# Design review of a minibinder against a mitochondrial translocase subunit

The target is a mitochondrial import inner membrane translocase subunit from Liliopsida.

Target sequence: MATMDVDNSPELRRLLEQEKEQLMAKQMVSKLTSVCWDKCITSTPGSKFSTGETTCLSNCARRFLDMSMILAKRFQLK

Starting binder: SPELRRIEGIVEAAFLIVEVFAERNGGKSPETRALARALIEAAEELVRRGLASPERVEELKRSLERVLRR

Predicted starting complex, target first:
């Protein structure tokens, strides 16, 4: 069971926030890559992605970001 | 091997996707740097395990670093 001491240690809180951000970054990259791969890569690609595969992956990533997902908004503080 | 090509292809797709994020949000933003760090660490681990080409991963890292400097 996790401890309940996080709120009583500013240094521990900062470390846990950094770890949370890193975990969210890994999860975001993993999820976005998985979704876009399944949509765009219909067979094992050759030594390089085709122009169609690259365009599909780029467009998929852009659409994901344009939907203003909560994780993307958290990482973009403007 | 087709399995190794698939693994390396997934890594290549991940780098492309993080570059799109960097182009949209700025390569110096903390969020972009966290995504890049997470990806680079994962790619380097795959190289250590023999699941991705060191030369290919270095190419991908250089490309991402150029985008991050903009």
């Amino acid at each position: 069971m996790a401890t309940m001491d996080v709120d009583n240690s500013p240094e521990l809180r900062r470390l846990l926030e950094q770890e949370k951000e890193q975990l969210m970054a890994k999860q975001m990259v993993s999820k976005l890559t998985s979704v876009c791969w399944d949509k765009c890569i219909t067979s094992t690609p050759g030594s390089k992605f085709s122009t169609g595969e690259t365009t599909c992956l780029s467009n998929c990533a852009r659409r994901f970001l344009d939907m203003s997902m909560i994780l993307a908004k958290r990482f973009q503080l403007k | 091997s087709p399995e190794l090509r698939r693994i390396e292809g997934i890594v290549e797709a991940a780098f492309l996707i993080v570059e799109v994020f960097a182009e949209r949000n700025g390569g110096k933003s903390p969020e972009t740097r966290a995504l890049a760090r997470a990806l680079i660490e994962a790619a380097e681990e795959l190289v250590r395990r023999g699941l991705a080409s060191p030369e290919r991963v270095e190419e991908l890292k250089r490309s991402l670093e150029r985008v991050l400097r903009r």

All structures and all effects of sequence changes here are inferred by computation, not measured.

Round 1. The binder's first helix takes R to I at position 6 and A to V at position 13. Predicted affinity falls sharply, so the starting design remains the parent, the best so far. R6 only grazes target W37, whereas A13 nestles against target W37, F49 and L57. The variant has no reliable pose; branched valine may crowd that site, though neither replacement is tested alone.

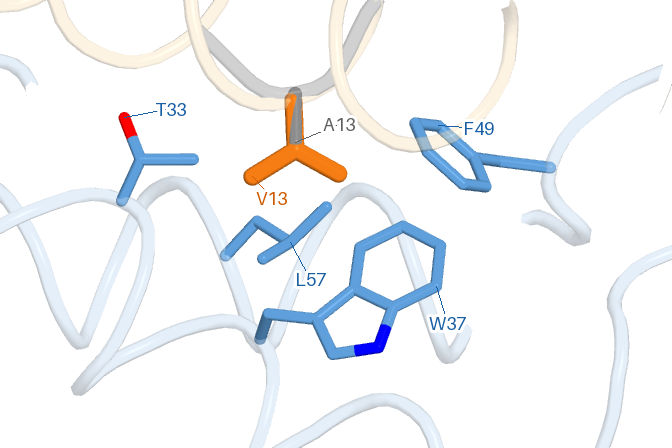
A to V at position 13, overlaid on the parent's pose, with the old side chain gray, the new one orange and target W37, F49 and L57 blue. Dashes in these pictures mark polar contacts in a single prediction; only those that persist from model to model count as bonds in the text.

Round 2. L to Q at position 16 and E to Q at position 41 rank far worse and are dropped. Binder L16 rests against target T54 and L57, while E41, on the second helix, hardly reaches target Q22. No dependable complex emerges, plausibly because a polar amide replaces a hydrophobic contact at 16.

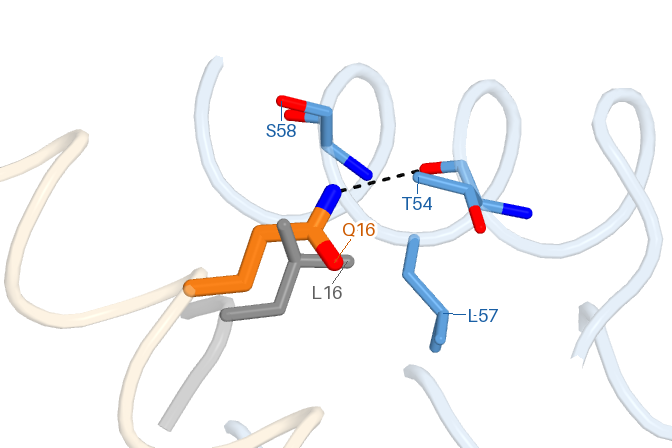
L to Q at position 16, beside target T54, L57 and S58.

Round 3. The replacements are R to H at position 5, V to A at position 20 and A to R at position 34. The calculation strongly disfavors them and cannot place the binder with confidence. In the parent, which stays, R5 lies against target T44 and S47 and hydrogen-bonds to the backbone of P45 and G46. Binder V20 covers target S58, A61 and R62, and A34 skims target Q22 and A25. Shorter side chains at 5 and 20 may fall short of their partners.

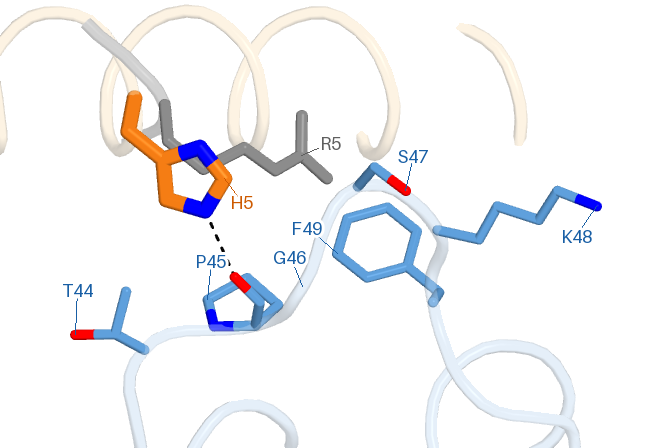
R to H at position 5, along the target loop from T44 to F49.

Round 4. With G to V at position 9 and A to D at position 38, the design is much less likely to bind, by the model, and is discarded. Binder G9 lightly meets target W37 and F49, and A38 sits against target A25 and K26. The new pose is uncertain, but bulk at 9 or a partly buried charge at 38 could be responsible.

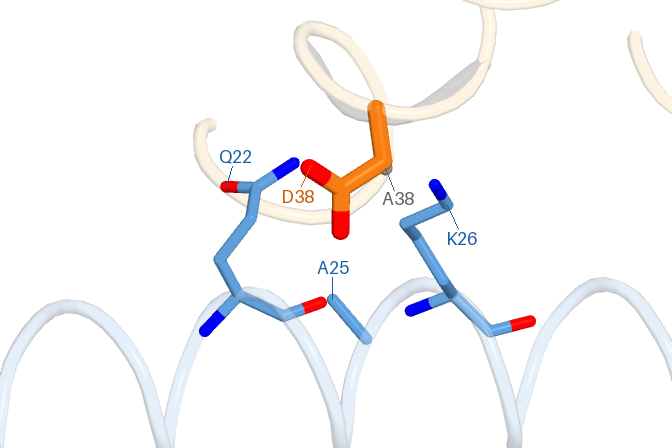
A to D at position 38, overlaid on the parent's pose near target Q22, A25 and K26.

Round 5. G to L at position 9 and A to Q at position 38 are predicted to be severely damaging, and the parent stands. Again no pose is trustworthy. Glutamine is neutral, so charge at 38 cannot explain both rounds; limited room at one or both positions could.

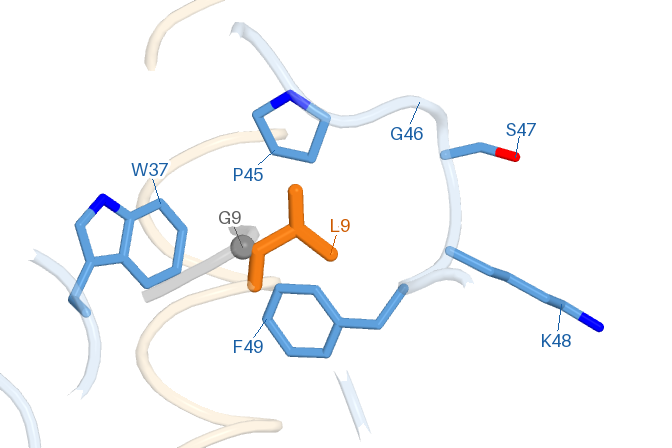
G to L at position 9, near target W37, P45 and F49.

Round 6. I to A at position 10 and A to L at position 13 rank far worse and are not kept. Both original residues lean on target W37, and the variant finds no convincing placement. As in round 1, enlarging A13 may obstruct close packing, although trimming I10 could also contribute.

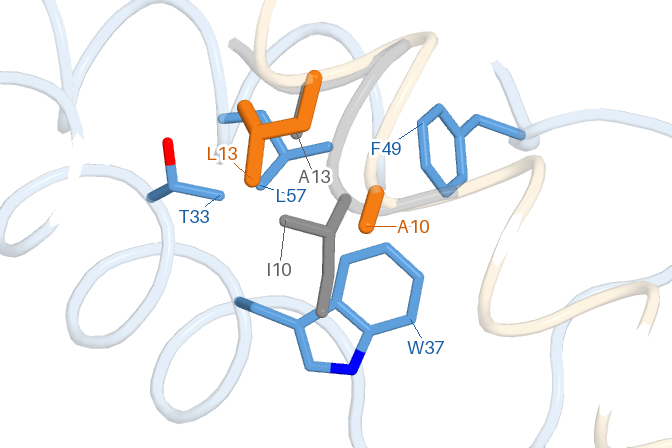
I to A at position 10 and A to L at position 13, by target W37, F49 and L57.

Round 7. After E to L at position 12 and R to N at position 37, predicted affinity falls steeply, leaving the parent in place. Binder E12 lies along target F49, and binder R37 hydrogen-bonds to target Q22. Asparagine may be too short for that bond, but without a credible new pose the cause stays open.

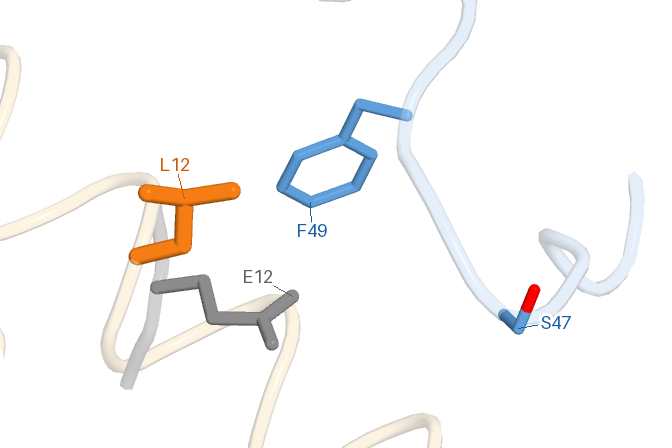
E to L at position 12, beside target S47 and F49.

Round 8. F to V at position 21 and R to E at position 24 are predicted to be advantageous, and the variant becomes the parent. Late in the first helix, V21 keeps the contact with target L65 but gives up M28. Binder R24's salt bridge to target D66 yields to one between E24 and target R62, with packing against R62 and L65. Binder L16 also gains target S58, and L39 gains target V29. The pair may let the helices seat more closely.

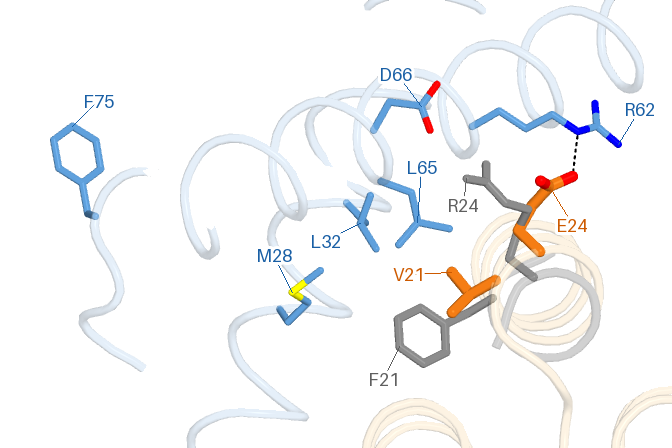
F to V at position 21 and R to E at position 24, with target M28, R62, L65 and D66.

Round 9. I to Y at position 17 and L to F at position 35 are heavily disfavored by the calculation and set aside. Binder I17 fits among target L32, T33, C36 and A61, while L35 meets target A25, M28 and V29. Rigid aromatic rings probably overfill one or both sites, though there is no reliable pose to show it.

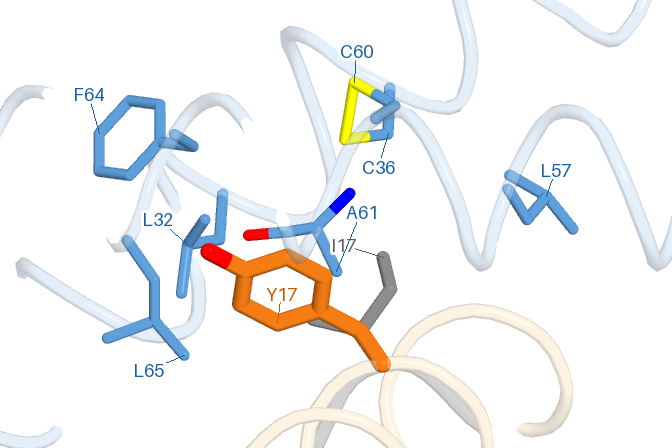
I to Y at position 17, overlaid on the parent's pose among target L32, C36 and A61.

Round 10. With I to R at position 10 and A to L at position 34, predicted affinity rises, and both carry forward. R10 lies on target W37 as isoleucine does, and arginine generally pairs well with aromatic rings. L34 turns a glancing contact into packing against target E21, Q22 and A25. Either replacement could supply the gain.

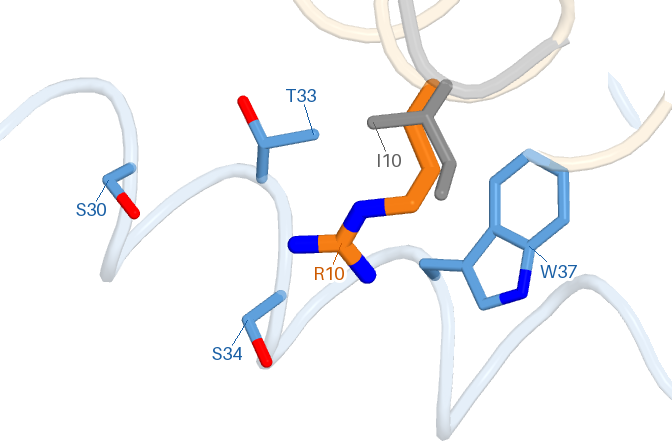
I to R at position 10, near target T33, S34 and W37.

Round 11. R to N at position 6, E to R at position 12 and N to L at position 25 are predicted to be tolerated, with no gain to displace the parent. Position 6 still just brushes target W37. R12 keeps target F49 and adds a hydrogen bond to the S47 backbone, while position 25 loosens from target L65 and binder A13 loses target L57. These effects may cancel.

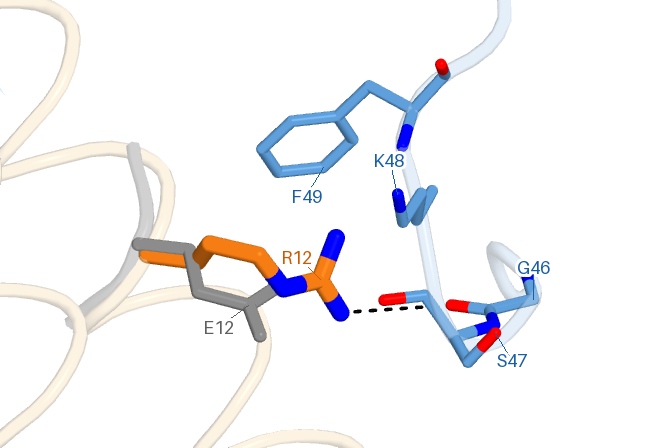
E to R at position 12, beside target S47 and F49.

Round 12. The variant carries G to H at position 9, A to G at position 14 and E to D at position 41. It ranks far worse and is dropped. H9 gains packing with target W37, P45, S47 and F49, plus hydrogen bonds to the loop backbone. However, binder G14 and I17 both lose their packing with target T33, and D41 lacks E41's salt bridge to target K26. Glycine may also destabilize the helix. New contacts at one site do not guarantee a better prediction.

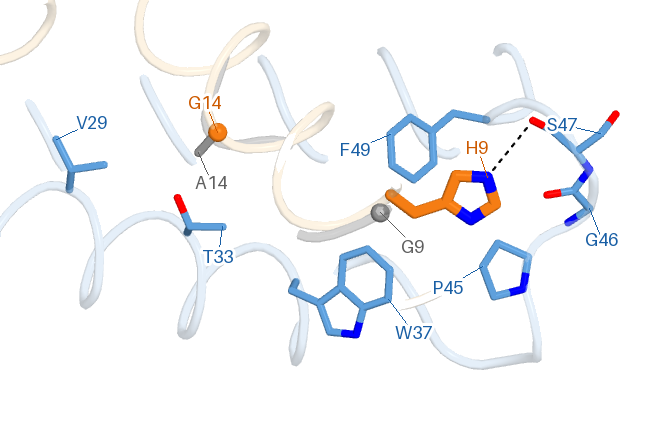
G to H at position 9 and A to G at position 14, with target T33, W37 and S47.

Round 13. R to I at position 10 and R to N at position 37 make binding less likely, by the model, so the parent holds. I10 still meets target W37, while binder N37 largely withdraws from target Q22. The result fits a preference for arginine at either position without separating them.

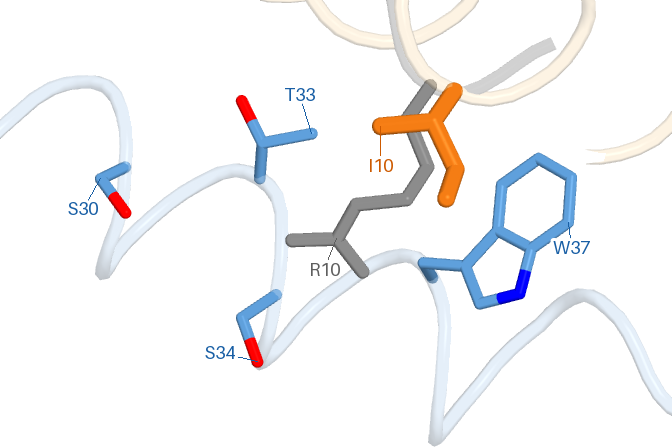
R to I at position 10, near target T33, S34 and W37.

Round 14. L to Y at position 16 and V to A at position 20 are predicted to be damaging and are left behind. Y16 keeps target T54 and reaches F49 but loses L57 and S58. A20 retains only target S58, releasing A61 and R62. Thinner coverage of this target helix is a likely cost.

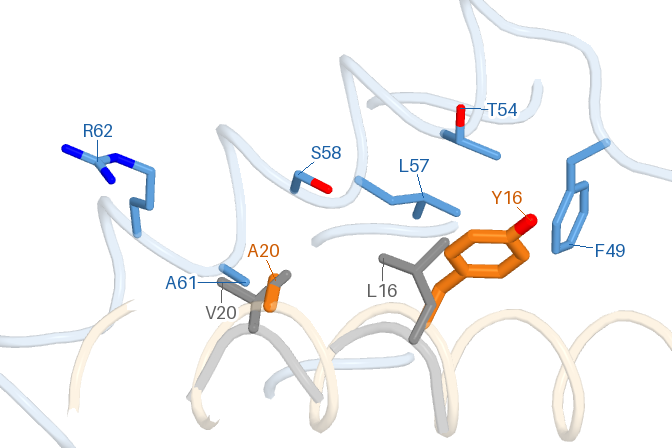
L to Y at position 16 and V to A at position 20, with target F49, L57, S58 and A61.

Round 15. R to M at position 10, L to F at position 34 and L to M at position 35 rank about level with the parent, which is retained. M10 keeps target W37, and M35 keeps target A25, M28 and V29, suggesting that flexible methionine fits both sites. F34 loses target A25 but adds a backbone hydrogen bond to Q22. Binder E41's salt bridge to target K26 disappears, so it seems dispensable here.

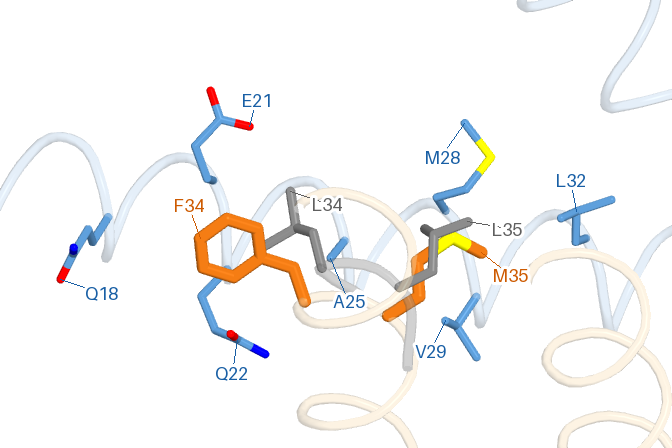
L to F at position 34 and L to M at position 35, facing target E21, Q22, M28 and V29.

Round 16. Following E to G at position 12 and L to P at position 34, predicted affinity falls, and neither is adopted. G12 scarcely reaches target F49, and P34 holds only target E21. Binder A13 and L39 lose target L57 and V29, respectively. Glycine and proline both tend to weaken helices, which may compound the lost packing.

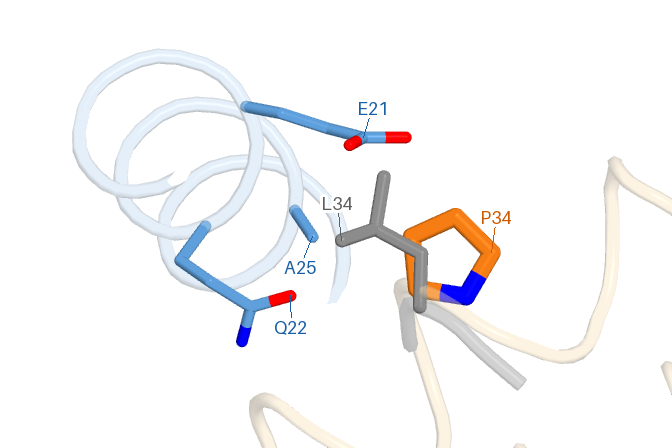
L to P at position 34, opposite target E21, Q22 and A25.

Round 17. L to I at position 16, P to R at position 30 and L to M at position 35 are favored by the calculation, giving a new parent. I16 keeps target L57 and exchanges T54 and S58 for F49. Where P30 has no stable partner, R30 forms a salt bridge with target E21. M35 holds target M28 and V29 but not A25. Elsewhere, binder R5 gains packing with target G46, L34 loses target E21 and A25, and L39 loses target V29. The new charge pair is a plausible contributor, but it is not isolated.

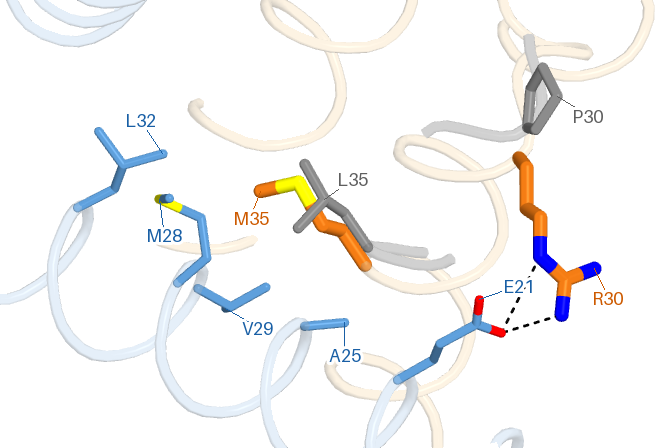
P to R at position 30 and L to M at position 35, with target E21, M28 and V29.

Round 18. R to Y at position 6, A to Q at position 14 and E to N at position 24 rank worse and are not kept. Y6 settles against target W37, Q14 adds target V29 to T33, and binder R10 gains a hydrogen bond to target S34. Yet neutral N24 keeps only target L65, forfeiting the R62 salt bridge, and binder I17 loses target C36. Those losses may outweigh the additions.

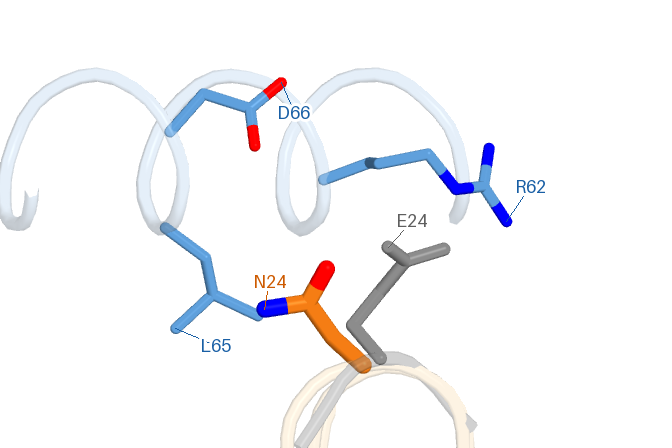
E to N at position 24, near target R62, L65 and D66.

The best design overall comes from round 17 and includes the replacements of rounds 8 and 10. It ranks far better than the start, with a confidently predicted interface.

Final binder: SPELRRIEGRVEAAFIIVEVVAEENGGKSRETRLMARALIEAAEELVRRGLASPERVEELKRSLERVLRR

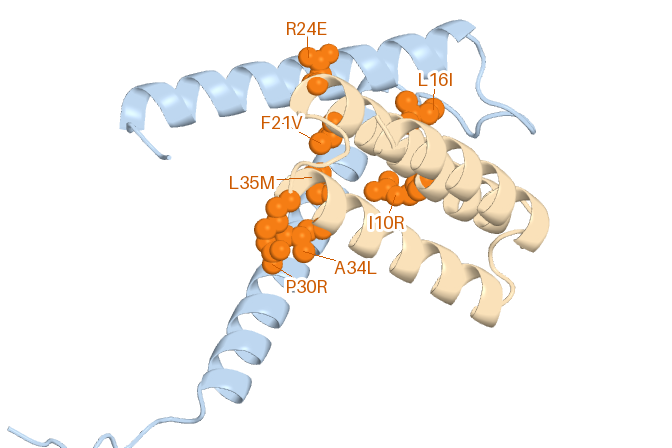
The final complex, with the target pale blue, the binder pale orange and side chains that differ from the start as orange spheres.

The predictions favor a first helix with a compact hydrophobic face: A13 against target W37, F49 and L57, A14 against target T33, and I17 among target L32, T33, C36 and A61. Leucine or isoleucine at 16 and valines at 20 and 21 extend that face along the target helix from L57 to L65. On the second helix, the predictions favor leucine or methionine at 35 against target M28 and V29, and a small A38 beside target K26.

Around this core, the favored design uses long, charged side chains: R5 on the target's loop backbone, R10 on target W37, E12 on target F49, E24 paired with target R62 and R30 paired with target E21. The predictions argue against larger residues at 9, 13, 17 and 38, glutamine at 16, shortening V20 or binder R37, and introducing glycine or proline at helical contacts. Because every round combines replacements, each of these preferences remains an inference.